Minibinder substitutions against a DUF2199 protein

A tryptophan sits on one of the target's helices, near a methionine, a leucine and several acidic side chains. This patch of a DUF2199 domain-containing protein from Corynebacterium, possibly one domain of a longer chain, faces a 69-residue minibinder. All structures and effects on binding here come from computer prediction rather than measurement.

Target: MKPVHYFCPDCDHPHVGIPAIARIYPDIIAEKIHRALPWRLQVGDDVCRVLYPQPRRSFIRANLDIPVIGETEPLQYGLWVELSEQDFTRYQRYERENIPLVLEGRLANEAPEFPGTFDIPVRLVTRPFPLRPLIHPVEDDNDLWRAYDDGLEDWEAQMRLELSVSVIGAKAA

Starting binder: MTPTEAILFLRRNRKKYGPQATQLWQLIKANGIDLKTIINISIKEEDGKLIFRLLDKKGKRTIFILPLN

Folding the sequences together gives this model.
């Protein structure tokens, strides 16, 4: 897979490398943020919350890395994971105390070009600050888990990237 | 099928069509086809060949015929 220029939402500068496929918001936030609805949101680069209507919902930005066969770098997805409010509280302590955690959550995006993946169960594995947590799909008979387990061929990684990219460098093409 | 469905089809059938999936991507790039503009990909096996028919959003059709051996 050929390197391209891309923009990382966590960084204020462009990168050269294997591109990331990213979602800026959890799907529920993306659906509502541009509508005049009676609800209250907290929207940040790494944390999003729905404070109204009840019950409160909390979302963490994380990375899903799908191996690419024959490459050292994975195809990276920047996605959101919904945590229970109890586990969100534990996650906040992680940031404060740098405590490693493994949390159960649910995918808060449909992964780009992997239909039917919204709300599937995942494990969220924290990494030392400032690295975002890693998403581990739960073993299941679906295309996302199979891609994660088997890896992607180069043609697949490139076609998925072509269809899904939020990449500043894509404007140069 | 949609480009997403075509990717999934080729992945699920990679033992049979893996080399042709690689060739398809190479042909898409070589012909300057922007995959985002493609609304339909037809994949059909006939007479020892895999036939890809791509339809873009402007109605332009592109056909690639790849031998299976």

The binder's first helix lies against the target's Trp155 and its surroundings, and the following loop reaches Glu162 and Leu163. Substitutions are always in the binder, and residues numbered above 100 are the target's. Each mutant is compared with the parent sequence, the best design so far.

1. Thr4 hydrogen-bonds to Glu113 and touches Pro115, while Arg14 forms a salt bridge with Asp150. What follows from Thr4 to Asp and Arg14 to Lys? The pair is predicted to weaken binding. Asp4 loses the hydrogen bond and the proline contact, and Lys14 only grazes Asp150. A carboxylate beside Glu113 probably suffers repulsion, though either substitution could be responsible.

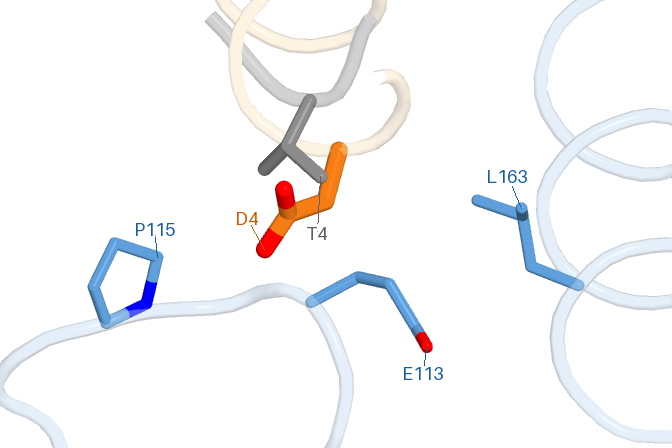
Thr4 to Asp near Glu113, Pro115 and Leu163, with the old side chain gray, the new one orange and target residues blue. Only one of the repeated predictions is pictured each time, with dashes for its possible hydrogen bonds; the text counts only contacts that most of the models share.

2. Leu8 rests against Pro115 and Asp143, and Ala21 against Trp155. How do Leu8 to Trp and Ala21 to Met fare? Weaker binding is predicted. Trp8 reaches Phe114, Arg160 and the Glu113 backbone but leaves Pro115, as does Thr4. Met21 still meets Trp155. The extra bulk may displace the helix from its earlier fit.

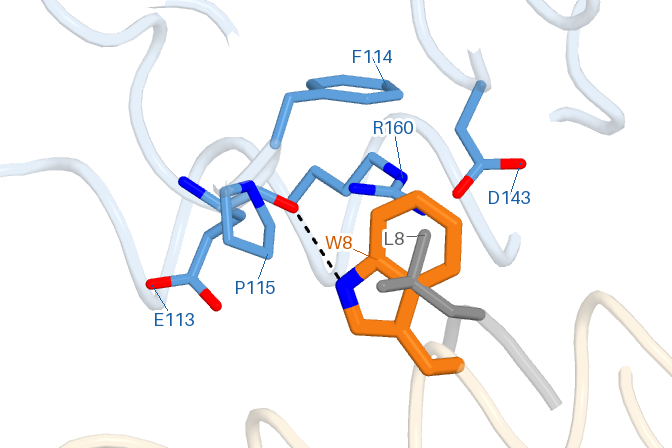
Leu8 to Trp, with Glu113, Phe114, Pro115, Asp143 and Arg160.

3. Ile7 touches Glu156, Met159 and Arg160. Arg11 pairs with Asp150 and Glu156 and hydrogen-bonds to the backbone of Arg146 and Gly151. What about Ile7 to Val and Arg11 to Leu, with Ala21 to Thr beside Trp155 and Lys29 to Ser off the interface? This mutant is predicted to weaken binding greatly, and it docks differently. Val7 retains only Met159, and Leu11 cannot hydrogen-bond through its side chain, a plausible cost among acidic neighbors.

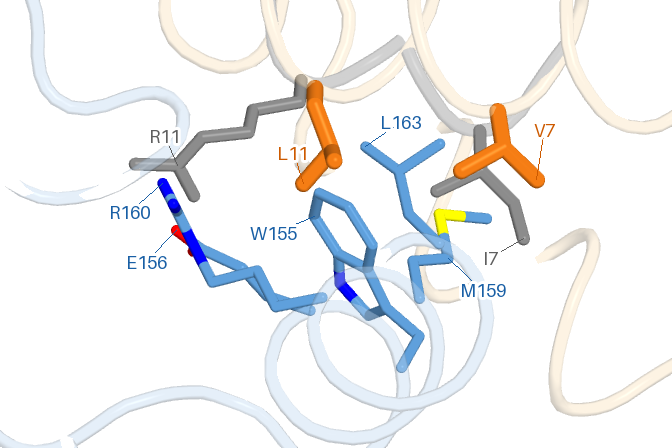
Arg11 to Leu and Ile7 to Val near Glu156, Met159 and Arg160, with the old binder laid onto the new pose.

4. Pro3 contacts Leu163, Leu10 and Ala21 contact Trp155, and Gly18 just brushes that ring. What comes of Pro3 to Trp, Leu10 to Ile, Gly18 to Phe and Ala21 to Leu? Together they are predicted to weaken binding. Phe18 finds Glu153 and Lys29 pairs with Glu162, but Thr4 and Ile7 lose some packing. Larger side chains may be shifting the helix.

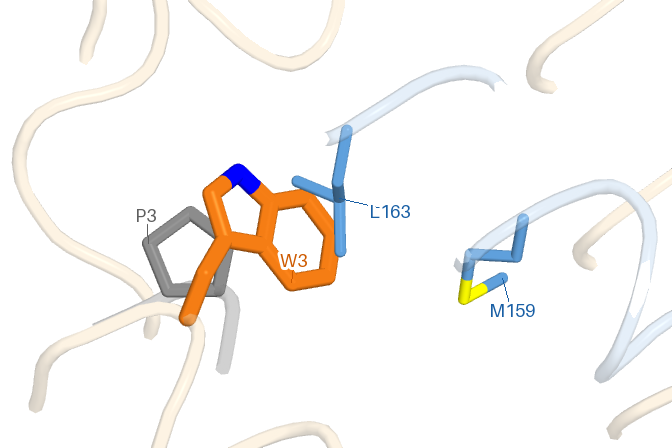
Pro3 to Trp beside Met159 and Leu163, with the old binder laid onto the new pose.

5. Leu10 and Ala21 flank Trp155, and Arg14 pairs with Asp150. What is the effect of Leu10 to Ser, Arg14 to Ala and Ala21 to Leu? Predicted binding weakens sharply, and no reliable complex emerges. Giving up both hydrophobic cover for the tryptophan and a salt bridge is a likely cause.

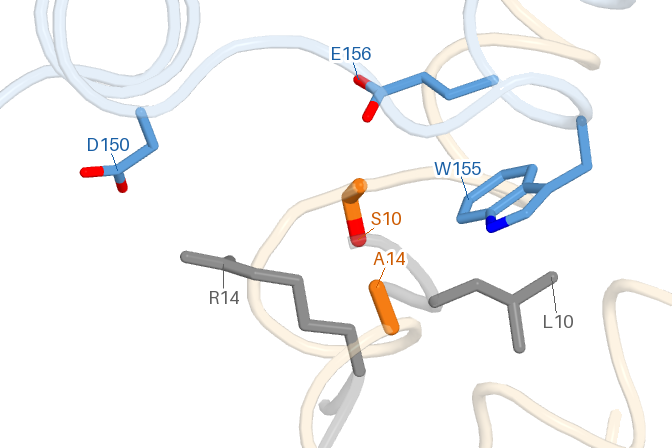
Arg14 to Ala and Leu10 to Ser near Asp150, Trp155 and Glu156, laid onto the parent's pose.

6. Pro3 touches Leu163, the loop's Asp34 lies near the like-charged Glu162, and Ile63, on a strand, has no steady target contact. What do Pro3 to Ala, Asp34 to Leu and Ile63 to Thr do? They are predicted to strengthen binding, and this mutant becomes the parent sequence. Ala3 keeps the Leu163 contact, Leu34 grazes Ala170, and Thr63 stays clear. Relief of charge repulsion is a reasonable explanation, though no substitution is tested alone.

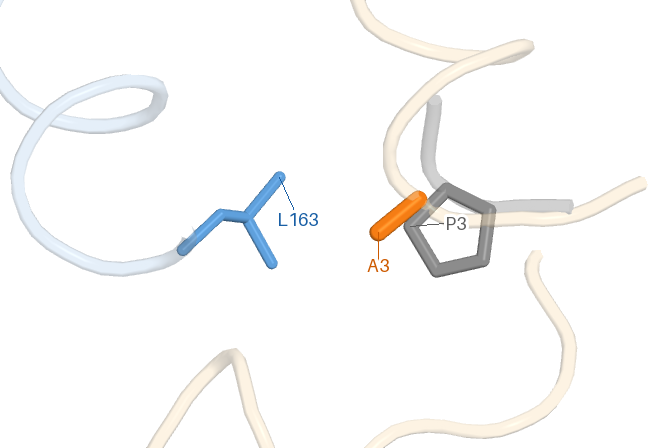
Pro3 to Ala beside Leu163.

7. Leu24 and Ala30 lie in the first helix, neither steadily touching the target. Do Leu24 to Phe and Ala30 to Glu matter? They are predicted to weaken binding severely. Phe24 only skims Met159 and Glu30 finds no partner, so the contacts do not explain the loss.

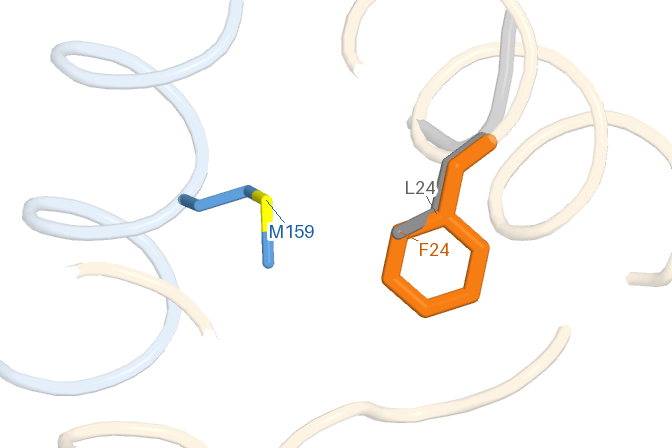
Leu24 to Phe near Met159.

8. Ile7 lies against Glu156, Met159 and Arg160, while Lys29 and the loop residue Lys57 lack lasting contacts. What happens with Ile7 to Leu, Lys29 to Gln and Lys57 to Glu? Predicted binding is essentially unchanged, and the parent sequence stays. Leu7 trades Glu156 for Leu163, and Arg11 loses its Asp150 salt bridge. Leucine seems an acceptable hydrophobic substitute here.

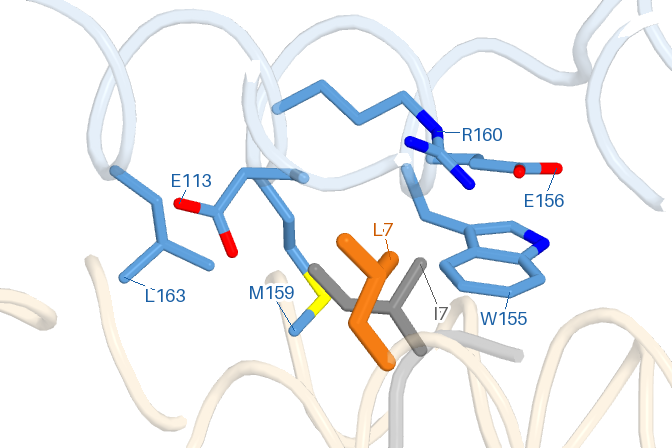
Ile7 to Leu, with Glu156, Met159, Arg160 and Leu163.

9. Arg11 bridges Asp150 and Glu156, whereas Ala6, Lys29 and Lys57 sit off the interface. How does a mutant with Ala6 to Leu, Arg11 to Gln, Lys29 to Gln and Lys57 to Glu compare? It is predicted to strengthen binding, and all four substitutions enter the parent sequence. Gln11 hydrogen-bonds to the Asp143 backbone and touches Glu156. Arg14 switches to Glu153, Lys36 meets Ser166, and Leu6 makes no steady contact. Position 11 apparently needs no positive charge, though the gain cannot be assigned to it alone.

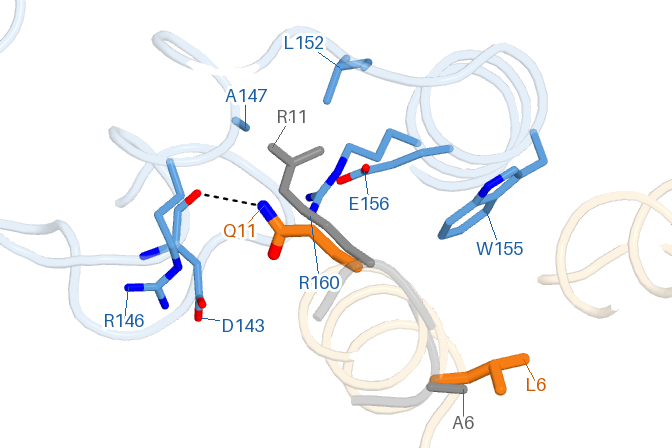
Arg11 to Gln and Ala6 to Leu, with Asp143, Arg146, Ala147 and Glu156.

10. Leu8 touches Pro115 and Asp143, Arg12 pairs with Asp143, Ala21 meets Trp155, and Lys36 meets Ser166. What results from Leu8 to Ile, Arg12 to Tyr, Ala21 to Leu and Lys36 to Ala? Much weaker binding is predicted, with no dependable placement of the binder. Altering both partners of Asp143 may contribute, as may crowding beside Trp155.

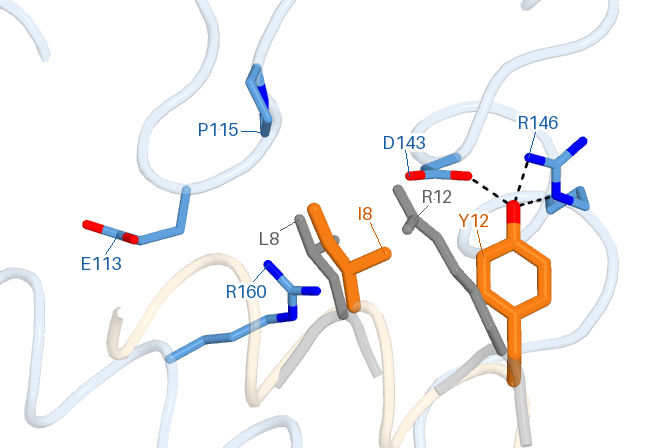
Leu8 to Ile and Arg12 to Tyr, with Pro115, Asp143 and Arg146.

11. Gln11 bonds to the Asp143 backbone, Arg14 pairs with Glu153, and Lys36 touches Ser166. What about Gln11 to Leu, Arg14 to Tyr and Lys36 to Met? These are predicted to weaken binding greatly, leaving the docking uncertain. As in mutant 3, leucine at position 11 accompanies a large loss, suggesting that this acidic patch prefers a polar partner.

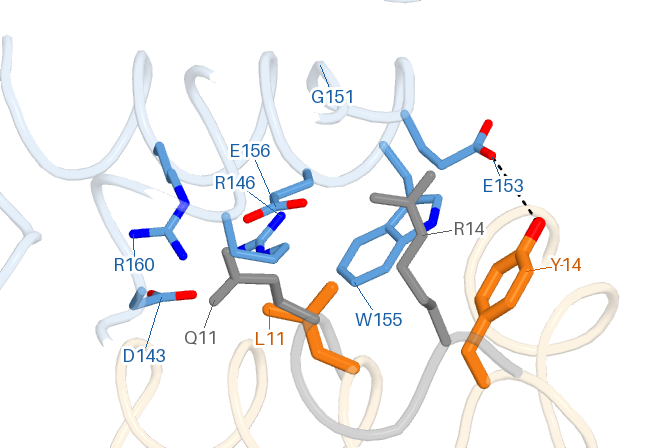
Gln11 to Leu and Arg14 to Tyr, with Asp143, Glu153 and Glu156.

12. Ile7 and Leu35 both contact Met159, and Leu10 contacts Trp155. How do Ile7 to Tyr, Leu10 to Arg and Leu35 to Phe affect the complex? Predicted binding is far weaker, and no trustworthy arrangement is found. Aromatic rings may crowd the methionine, while arginine brings charge into a hydrophobic contact.

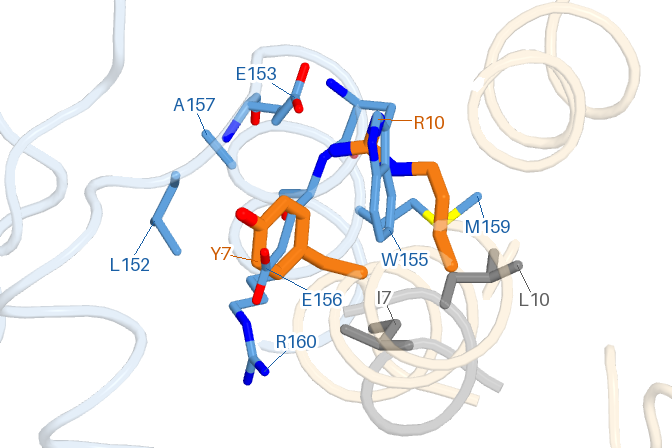
Ile7 to Tyr and Leu10 to Arg near Trp155, Glu156 and Met159, laid onto the parent's pose.

13. Trp25 spans Trp155, Gln158, Met159 and Glu162, with Leu10 also on Trp155 and Leu35 on Met159. What follows from Leu10 to Phe, Trp25 to Val and Leu35 to Gly? The set is predicted to weaken binding drastically, with no settled binding mode. Valine and glycine probably leave much of this hydrophobic surface uncovered.

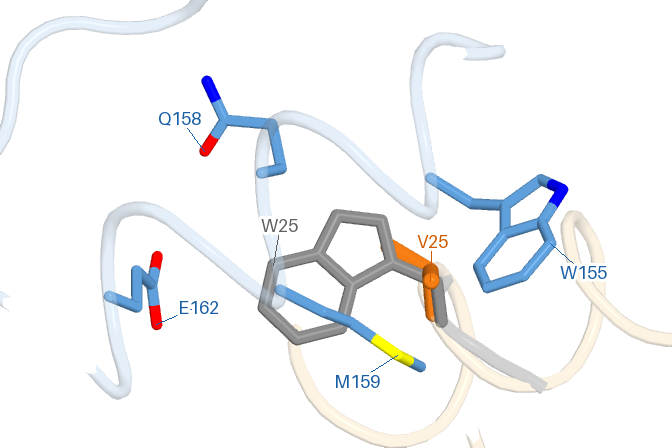
Trp25 to Val near Trp155, Gln158, Met159 and Glu162, laid onto the parent's pose.

14. Gln11 reaches the Asp143 backbone, Thr22 grazes Trp155, and Leu35 touches Met159. What do Gln11 to Asn, Thr22 to Asp and Leu35 to Trp bring? A large weakening of binding is predicted. The shorter Asn11 hydrogen-bonds to Glu156 instead, Trp35 adds Leu163, Arg14 returns to Asp150, and Lys36 leaves Ser166. These contacts hardly explain so large a loss, although Asp22 does add negative charge near an acidic surface.

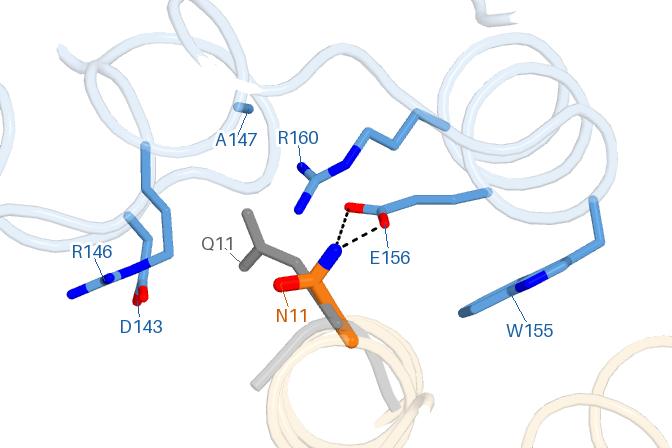
Gln11 to Asn, with Asp143, Ala147 and Glu156.

15. Leu10 and, more lightly, Thr22 touch Trp155, Arg12 pairs with Asp143, and Lys36 meets Ser166. What happens with Leu10 to Ile, Arg12 to Lys, Thr22 to Leu and Lys36 to Val? They are predicted to weaken binding greatly, and the binder cannot be placed reliably. The cause is unclear, but isoleucine, branched close to the backbone, may suit position 10 less well than leucine.

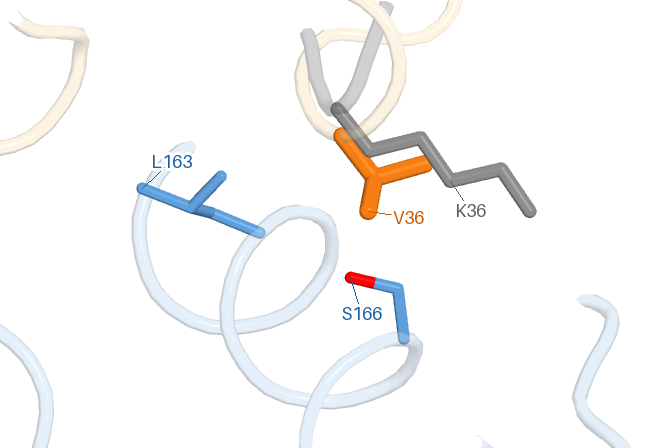
Lys36 to Val beside Leu163 and Ser166.

16. Gln11 contacts Asp143 and Glu156, and Lys36 contacts Ser166. How do Gln11 to His and Lys36 to Arg fare? The pair is predicted to strengthen binding and joins the parent sequence. His11 lies against Ala147 and hydrogen-bonds to Asp150 and Glu156. Arg14 pairs with Asp150 in place of Glu153, and Leu35 regains Leu163. Arg36 touches the target only lightly, so the histidine, combining a flat ring with polar nitrogens, is the likelier contributor.

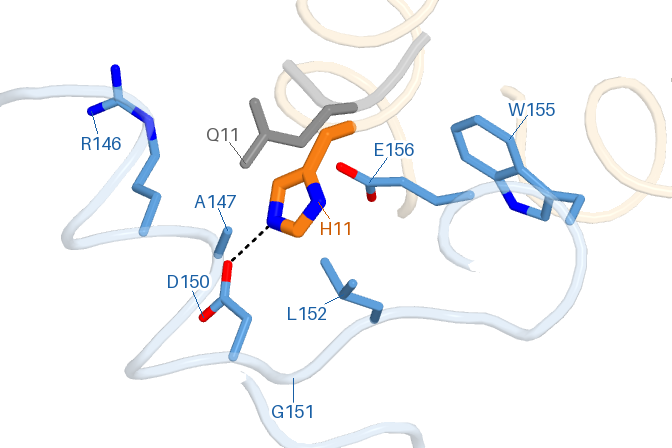
Gln11 to His, with Ala147, Asp150 and Glu156.

17. Leu8 meets Pro115 and Asp143, Arg12 and Arg14 pair with Asp143 and Asp150 respectively, and Arg36 skims Glu162, Leu163 and Ser166. What comes of Leu8 to Asn, Arg12 to Ser, Arg14 to Asn and Arg36 to Asn? This mutant is predicted to weaken binding. Asn8 hydrogen-bonds to Asp143 and Arg160, and Asn14 to Glu153, but these bonds apparently do not repay the lost salt bridges and proline contact.

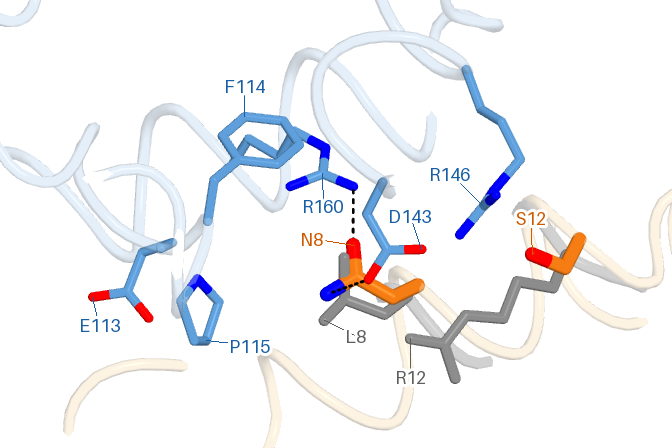
Leu8 to Asn and Arg12 to Ser, with Pro115, Asp143, Arg146 and Arg160.

The best design is mutant 16, which includes the substitutions of mutants 6 and 9. Its interface is modelled confidently, and it is predicted to bind far more strongly than the starting binder.

Final binder: MTATELILFLHRNRKKYGPQATQLWQLIQANGILLRTIINISIKEEDGKLIFRLLDEKGKRTTFILPLN

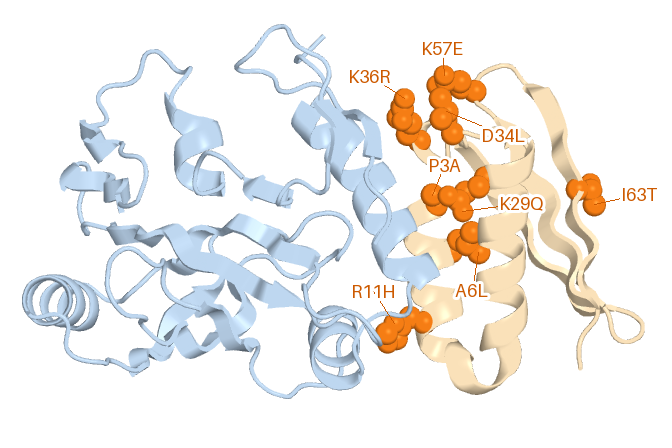
The final complex, with the target pale blue, the binder pale orange and side chains that differ from the start as orange spheres.

Because substitutions always come in groups, preferences at single positions remain inferences. The predictions favor a close hydrophobic fit over the target's Trp155, Met159 and Leu163, supplied by the binder's Ala3, Ile7 (or leucine), Leu10, Ala21, Trp25 and Leu35. Toward Glu113 and Pro115, they favor the hydroxyl of Thr4 and the moderate bulk of Leu8.

For the acidic patch, they favor a polar side chain with enough reach at position 11, histidine faring best, along with Arg12 facing Asp143 and Arg14 facing Asp150. They disfavor leucine at 11, anything larger than alanine at 21, aromatic rings at 7, 8 and 35, and acidic side chains next to the target's own, as at 4 and 34.